Mutating an antibody against a Malassezia Roadblock/LAMTOR2 protein

The target was a Roadblock/LAMTOR2 domain-containing protein from Malassezia, possibly one domain of it: MASAVPRPGEAPDEAVQILAHLTQHRQVRGCVTLTTDGRVLWSGGAAFVAGEGEATDALERVVQFVRDMLDVVTRHVDEVEADDELSLLRVRTKKYELLVTPSQKYVLVVMQEPGSG

The starting antibody Fv, numbered sequentially along each chain: VH: EVQLQESGPSLVKPSQTLSLTCSVTGDSVNMGTWSWIRKFPGNKLEYMGYIGLLAKTHYHPSLKSRISITRDTSKNQYYLQLNSVTTEDTATYYCARGRTAYWGQGTSVTVSS VL: DIVLTQSPATLSVTPGDSVSLSCRASQSIISALHWYQQKSHESPRLLIKYAKKLQSGIPSRFSGSGSGTDFTLSINSVETEDFGMYFCQQSYNVIVTFGGGTKLEIK

Folding the sequences together gives this model.
């Protein structure tokens, strides 16, 4: 796992900081920020960061899942409508929900309780 | 509006590497899917591959040993490298947004001694 | 690889004629079949997506039909600007393939 705490010069932008704050809510299990090349820039919350700041096993599995989903989804979104772009990917399972938001600088991932909204 | 412009050499010698650049305006190369396609003499089209979100690439199986598609987000460009070219690689090369949605103008490349 | 076979290779017609261009896939691609027009010295232009969906800015004289393995592009009352090459393309696989093309030319 790349980091649980941003380094100087890699501080998250305002949107990432807002999502990091959301890890304090009981419905949010964790958040991760990926660079545009898929490297973990920042992670937080108990689902992804253990008590000593170490990455959990779930972080790697969720990141891989997100990489594979984004490849499939964005390949098709580009072909359904011209000039379209994926803004939000939401996956709800029996046990969790992922919210995936790609942007020009980062991919933001929130893992939360199913049905939280 | 998205615009794509190919650039690179028009003549490459056999066994060398063909390197092409696609310059993109009106959209970000780190968002969406960005492709290379070529048209051979005789109007046959071949999809070469793409680079997508998180820099994921997919290549035509016949080219997989020789092709590389990369990008530079600071310049908003993406690139084709095709190694070990032969005269059979002579074609017009297009960059494209999505797999085939918007095409650039194309650039003619001849592989000859 | 999914092979797309277009027929005929050449269609010679007079403006005002109605024509049909065929594309046949080597396996079912459901509806993941798209049609392009390419005129001399131009980049390909998308006409139809997913067998039947006419794209914005394309004249209503163009239409598409078919599913599975057999697909048709129809042009009602061909106009002089319609002459050129027509390609089908499948997106069922990650790596797309194109048909060999049909040349629509003036008789």
């Amino acid at each position: 796992m790349a980091s649980a705490v941003p380094r100087p010069g890699e501080a998250p932008d305002e949107a990432v900081q807002i999502l990091a704050h959301l890890t304090q809510h009981r419905q949010v299990r964790g958040c991760v920020t990926l660079t545009t090349d898929g490297r973990v820039l920042w992670s937080g919350g108990a689902a992804f960061v253990a008590g000593e700041g170490e990455a959990t096993d779930a972080l790697e599995r969720v990141v891989q899942f997100v990489r594979d989903m984004l490849d499939v989804v964005t390949r098709h979104v580009d072909e359904v409508e011209a000039d379209d772009e994926l803004s939000l990917l939401r996956v709800r399972t029996k046990k969790y929900e992922l919210l995936v938001t790609p942007s020009q600088k980062y991919v933001l991932v929130v893992m939360q309780e199913p049905g939280s909204g | 509006e998205v615009q794509l412009q190919e650039s690179g050499p028009s003549l490459v010698k056999p066994s060398q590497t063909l390197s092409l650049t696609c310059s993109v305006t009106g959209d970000s190369v780190n968002m969406g899917t960005w492709s290379w396609i070529r048209k051979f003499p005789g109007n046959k089209l071949e999809y070469m591959g793409y680079i997508g979100l998180l820099a994921k690439t997919h290549y035509h199986p016949s080219l997989k040993s020789r092709i590389s598609i990369t990008r530079d987000t600071s310049k908003n460009q993406y690139y084709l490298q095709l190694n070990s070219v032969t005269t059979e690689d002579t074609a017009t090369y297009y960059c494209a947004r999505g797999r085939t949605a918007y095409w650039g103008q194309g650039t003619s490349v001849t592989v000859s001694s | 690889d999914i092979v797309l076979t277009q027929s005929p290779a050449t269609l010679s017609v007079t403006p005002g004629d109605s024509v049909s261009l065929s594309c046949r896939a080597s396996q079912s691609i459901i509806s993941a079949l798209h049609w392009y027009q390419q005129k001399s010295h131009e980049s390909p232009r998308l006409l139809i997506k997913y067998a039947k969906k006419l794209q914005s800015g394309i004249p209503s004289r163009f239409s598409g039909s078919g599913s599975g393995t057999d697909f048709t592009l129809s042009i009602n009352s061909v106009e002089t600007e319609d002459f050129g090459m027509y390609f089908c393309q499948q997106s069922y696989n990650v790596i797309v393939t194109f048909g060999g093309g049909t040349k629509l030319e003036i008789k």

All structures and binding effects here were predicted from modelled interfaces, and none was measured.

The first variant, heavy-chain T100I in CDR-H3, came out far behind in the prediction. Threonine had no stable contact with the target, and the mutant could not be placed with confidence. The contacts do not explain the loss.

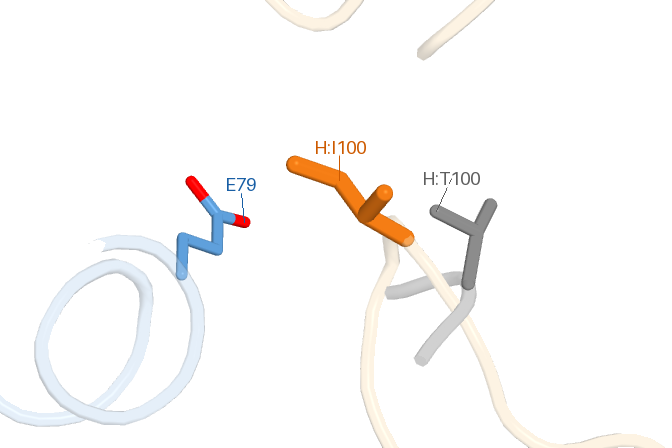
Heavy-chain T100I and target E79, with the old side chain gray, the new one orange and the target blue. Throughout, dashed lines are the polar contacts of just the one model drawn; the description keeps to bonds found in a majority of the models.

Light-chain Y50D, in CDR-L2, was predicted to weaken binding. Tyrosine had grazed target E79 and V80, while aspartate made no lasting contact. A negative charge may be unwelcome so near a glutamate.

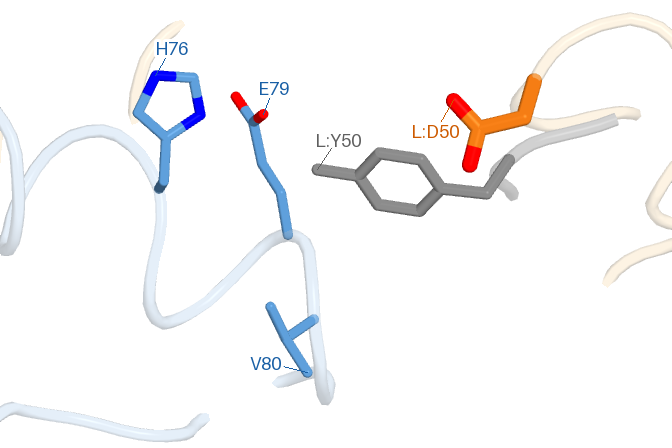
Light-chain Y50D with target H76, E79 and V80.

With heavy-chain M31T and Y50K together, predicted binding was much weaker. In CDR-H1, M31 had rested against target E85, P102, S103 and Q104. In CDR-H2, Y50 had hydrogen-bonded to target D71 and R75. No reliable model of the complex emerged, and the blame cannot be divided between the mutations.

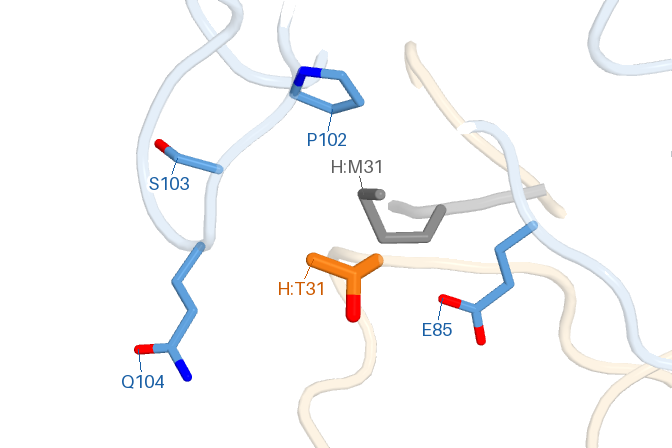
Heavy-chain M31T with target E85 and P102 to Q104.

Pairing heavy-chain T33L with light-chain K49R improved predicted binding. In CDR-H1, threonine had only brushed target T74 and R75, whereas leucine settled against R75. The framework lysine had hydrogen-bonded to the backbone of target E79, and arginine reached that of D78 as well. Light-chain Y50 also gained a hydrogen bond to E79. Either mutation could be responsible, and both entered the parent sequence.

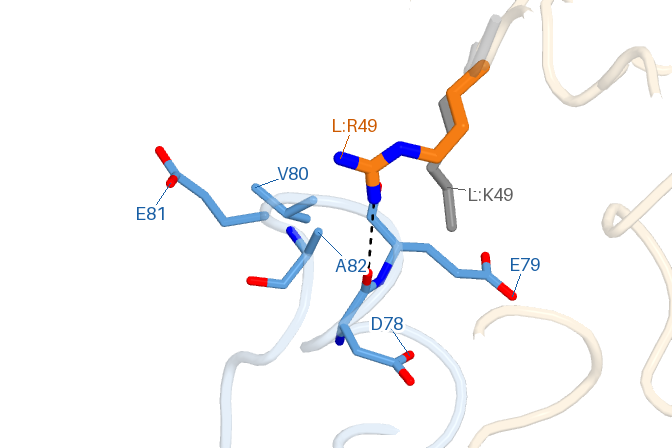
Light-chain K49R with target D78 to A82.

Heavy-chain R99K, in CDR-H3, was expected to reduce affinity sharply. Arginine had formed a salt bridge with target E79 and lain against target R75 despite their shared charge. The lysine variant gave no dependable binding geometry. Since the charge was preserved, arginine's reach or flat guanidinium group probably mattered.

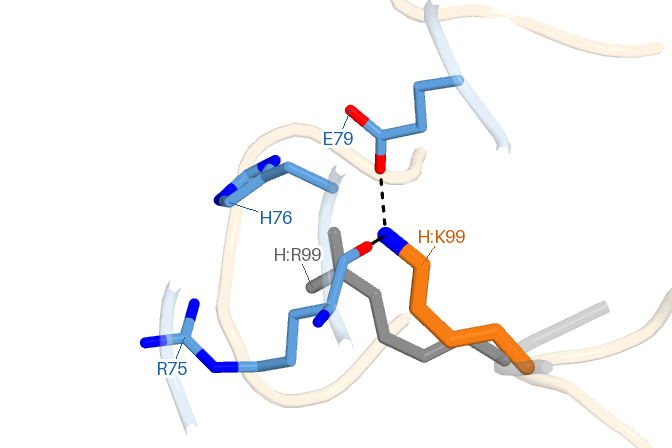
Heavy-chain R99K with target R75, H76 and E79.

Heavy-chain N30T came out ahead in the prediction and was carried forward. This CDR-H1 residue still touched target T36 and hydrogen-bonded to the backbone of Q104, but its packing against Q104 disappeared, as did that of heavy-chain L53 against target P102. The gain is not evident from the contacts.

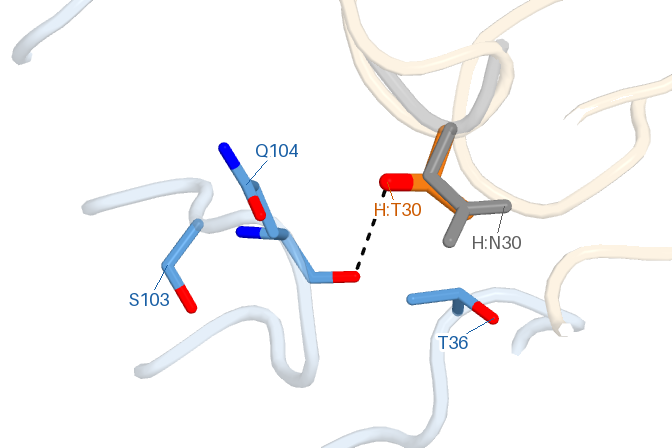
Heavy-chain N30T with target T36, S103 and Q104.

Predicted binding was reduced by heavy-chain R97S in CDR-H3. In the parent sequence, arginine sat at the fringe of target D78, D83, D84 and E85. Serine had no persistent contact, although heavy-chain L53 regained target P102. Even a loosely held positive charge may help beside such an acidic patch.

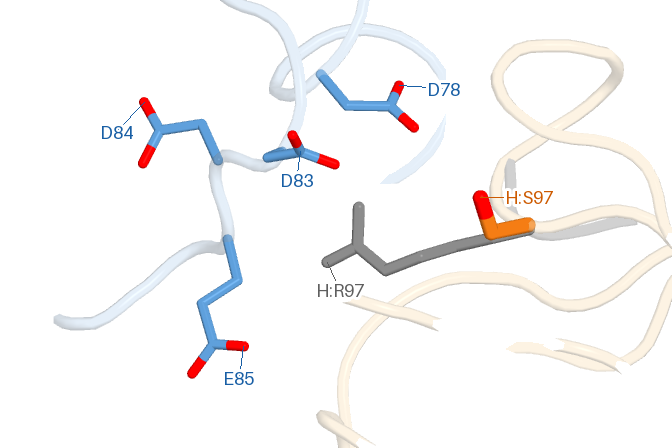
Heavy-chain R97S with target D78, D83, D84 and E85.

Heavy-chain G32R, in CDR-H1, was predicted to strengthen binding. Glycine had made no regular contact, while arginine formed a salt bridge with target E85 and hydrogen bonds to the backbone of D83 and D84. Heavy-chain R97 also paired with D83, and heavy-chain L53 returned to target P102. A long, positive hydrogen-bond donor appears well suited to this acidic loop, and R32 joined the parent sequence.

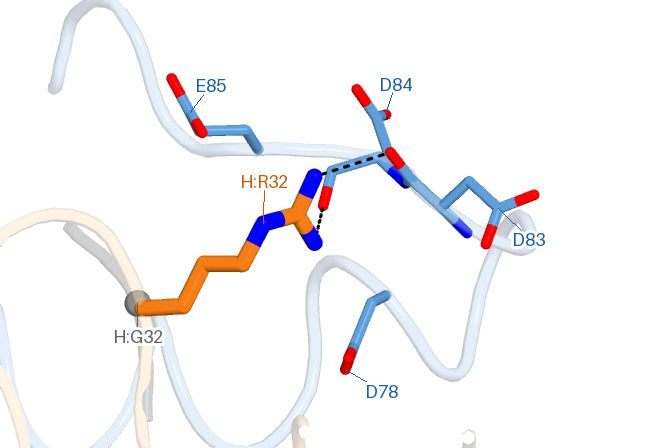
Heavy-chain G32R with target D78, D83, D84 and E85.

Heavy-chain A101R, in CDR-H3, left predicted binding essentially unchanged and was not kept. Alanine had skimmed target D78. Arginine leaned on target A82, and heavy-chain K56 picked up contact with target R67. The new charge found no salt bridge, which may be why it added nothing.

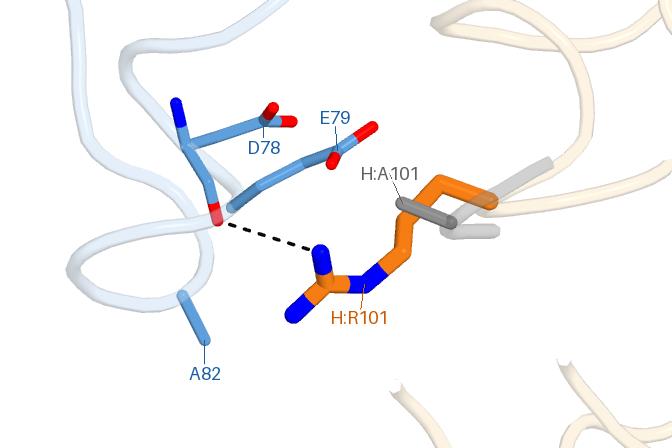
Heavy-chain A101R with target D78, E79 and A82.

Heavy-chain M31L came out about level in the prediction, so methionine stayed. Leucine retained target P102 and S103 but gave up E85 and Q104, and heavy-chain S28 lost Q104 too. Covering the proline and serine may be enough here.

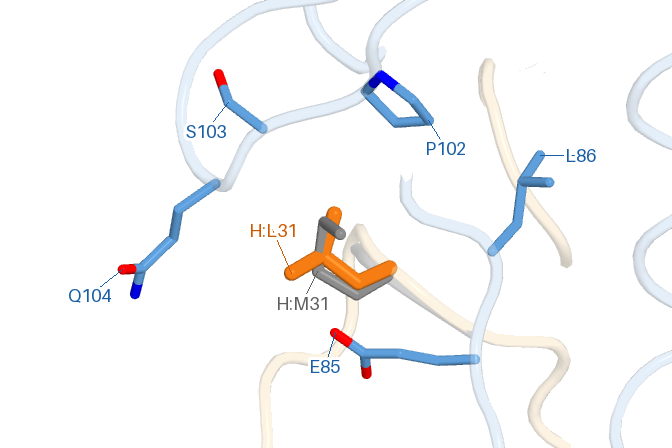
Heavy-chain M31L with target E85 and P102 to Q104.

For heavy-chain M31W, predicted binding was weaker. Tryptophan left target E85 and S103, kept P102 and Q104, and spread onto T36, Y106 and V107. Heavy-chain R71 gained a salt bridge with target D37, but heavy-chain S28 and T30 lost their hold on Q104, and L53 lost P102. The bulky ring seems to have displaced its neighbours.

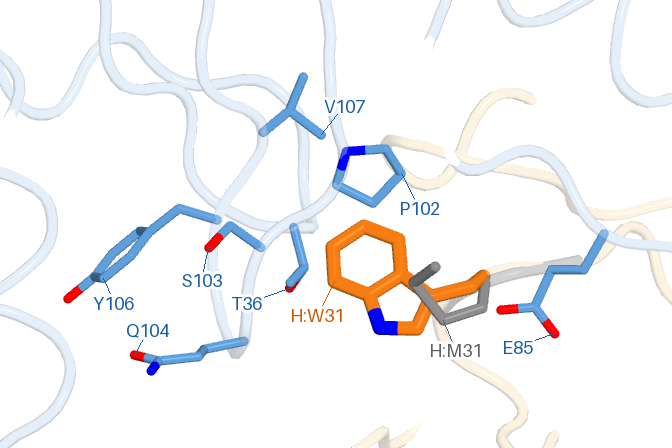
Heavy-chain M31W with target T36, E85, P102 to Q104, Y106 and V107.

The combination of heavy-chain D27W and L33F, both in CDR-H1, fell behind in the prediction. Replacing aspartate removed a negative charge near target E85, but tryptophan only grazed target D83. Phenylalanine kept leucine's contact with target R75 and added T74. These changes look harmless, and neither mutation was tried alone, so the cause is unclear.

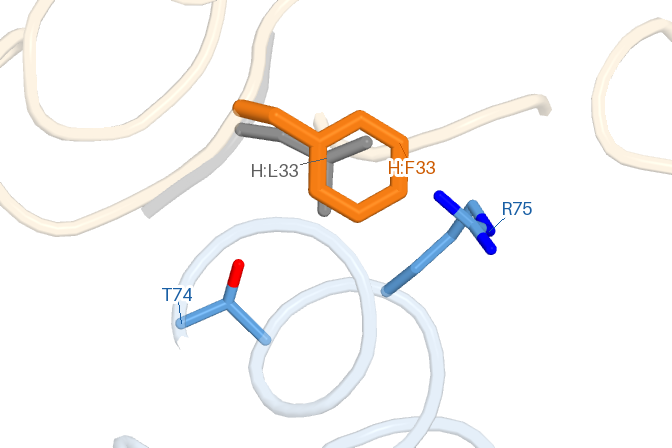
Heavy-chain L33F with target T74 and R75.

Heavy-chain T30W was expected to reduce affinity. Tryptophan preserved threonine's contact with target T36 and the hydrogen bond to the Q104 backbone, while extending over P102, S103, Q104, Y106 and V107. Heavy-chain S28 and M31, however, both lost Q104. As at position 31, a large ring may have won its contacts at the expense of the surrounding loop.

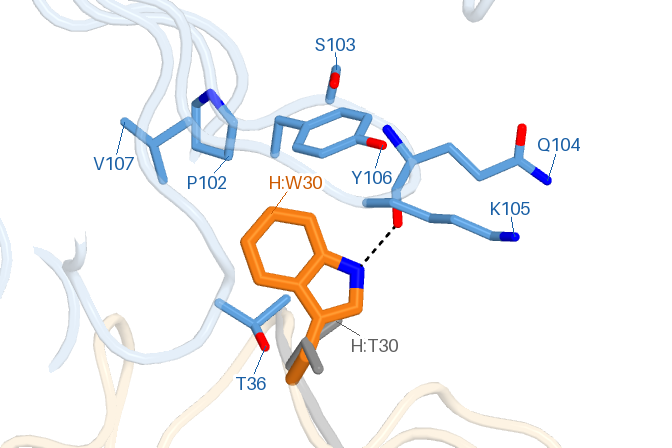
Heavy-chain T30W with target T36 and P102 to V107.

Heavy-chain M31R made little difference to predicted binding and was set aside. Like methionine, arginine lay along target P102, S103 and Q104. It added a salt bridge with E85 and a hydrogen bond to the L86 backbone, while heavy-chain S28 lost Q104. With heavy-chain R32 already paired to E85 in the parent sequence, another arginine may have had little to offer.

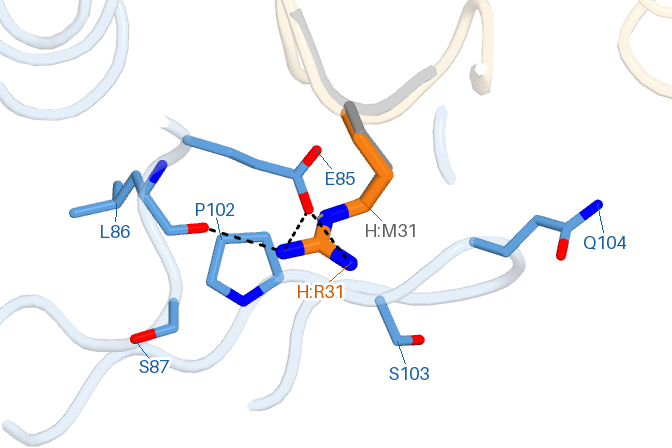
Heavy-chain M31R with target E85, L86 and P102 to Q104.

Predicted binding was about the same with heavy-chain L33I. Isoleucine touched target T74 as well as leucine's partner R75, and heavy-chain R32 gained a salt bridge with target D78. Either aliphatic shape apparently fits against this helix, and leucine remained.

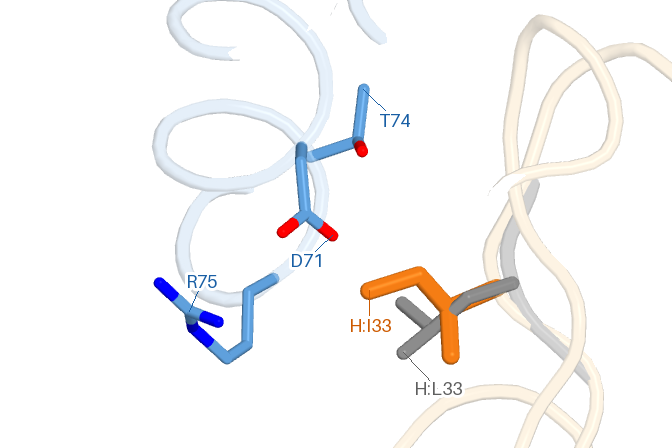
Heavy-chain L33I with target D71, T74 and R75.

Heavy-chain S28V, in CDR-H1, also had no clear effect on predicted binding and was not adopted. Valine rested on target Q104 just as serine had, suggesting that the hydroxyl is dispensable.

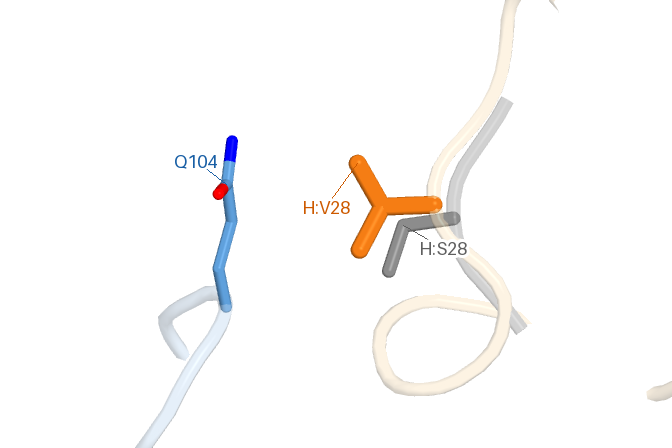
Heavy-chain S28V with target Q104.

Combining heavy-chain M31R with H58V left predicted binding roughly unchanged, and the parent sequence stood. Arginine again bonded to target E85 and the L86 backbone, though it lost P102, and heavy-chain S28 lost Q104. In CDR-H2, valine could not make histidine's hydrogen bond to target D71. Heavy-chain K56 formed a salt bridge with that aspartate, perhaps compensating.

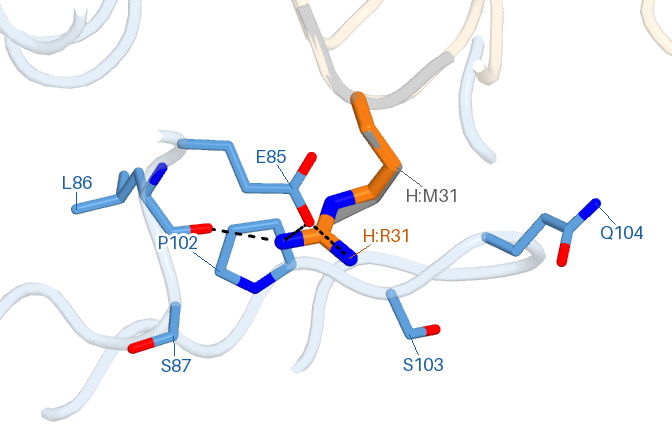
Heavy-chain M31R with target E85, L86 and P102 to Q104.

Heavy-chain T30V with light-chain V94W came out about even in the prediction, and neither was kept. Valine at 30 touched target T36 and Q104 but lacked threonine's hydrogen bond to the Q104 backbone. In CDR-L3, tryptophan lay against target R75 as valine had. Heavy-chain S28, K56 and R71 made new interactions with target Q104, R67 and D37, respectively, while light-chain Y50 lost its hydrogen bond to target E79. Gains and losses may have cancelled.

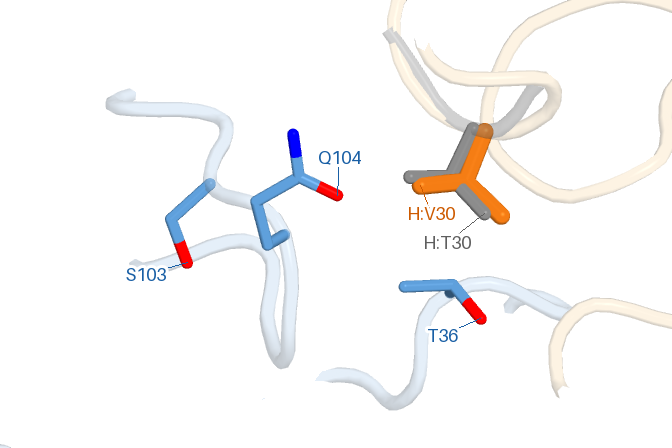
Heavy-chain T30V with target T36, S103 and Q104.

The best design carried heavy-chain N30T, G32R and T33L with light-chain K49R, and its predicted binding was much stronger than that of the starting antibody: VH: EVQLQESGPSLVKPSQTLSLTCSVTGDSVTMRLWSWIRKFPGNKLEYMGYIGLLAKTHYHPSLKSRISITRDTSKNQYYLQLNSVTTEDTATYYCARGRTAYWGQGTSVTVSS VL: DIVLTQSPATLSVTPGDSVSLSCRASQSIISALHWYQQKSHESPRLLIRYAKKLQSGIPSRFSGSGSGTDFTLSINSVETEDFGMYFCQQSYNVIVTFGGGTKLEIK

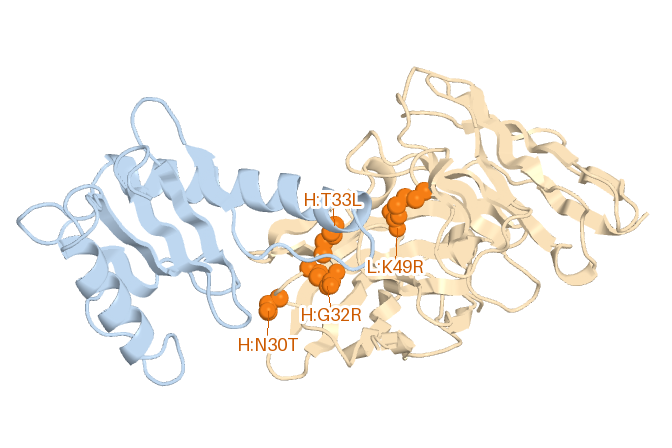
The final complex, with the target pale blue, the antibody pale orange and the mutated side chains as orange spheres.

Against this target, the predictions favor arginines facing the acidic stretch from D78 to E85. Heavy-chain R32 and R97 engaged its loop, and heavy-chain R99 paired with E79, where lysine was no substitute. Light-chain R49 and Y50 also met E79. Further arginines at heavy-chain 31 or 101 brought no predicted benefit.

Along the target helix, the predictions favor leucine or isoleucine at heavy-chain 33 against R75, although leucine's gain was never separated from that of light-chain K49R. Heavy-chain Y50 hydrogen-bonded to target D71 and R75, while heavy-chain L53 and L54 covered a largely nonpolar patch including target L34, L70, P102 and V107. Neither of those leucines was varied, so their importance is inferred from the models alone.

Near target T36 and P102 to Q104, the predictions favor a small residue such as threonine at heavy-chain 30, and methionine, leucine or arginine at 31. They argue against tryptophan at either position, despite its wider contacts, and against aspartate at light-chain 50, serine at heavy-chain 97 and isoleucine at heavy-chain 100.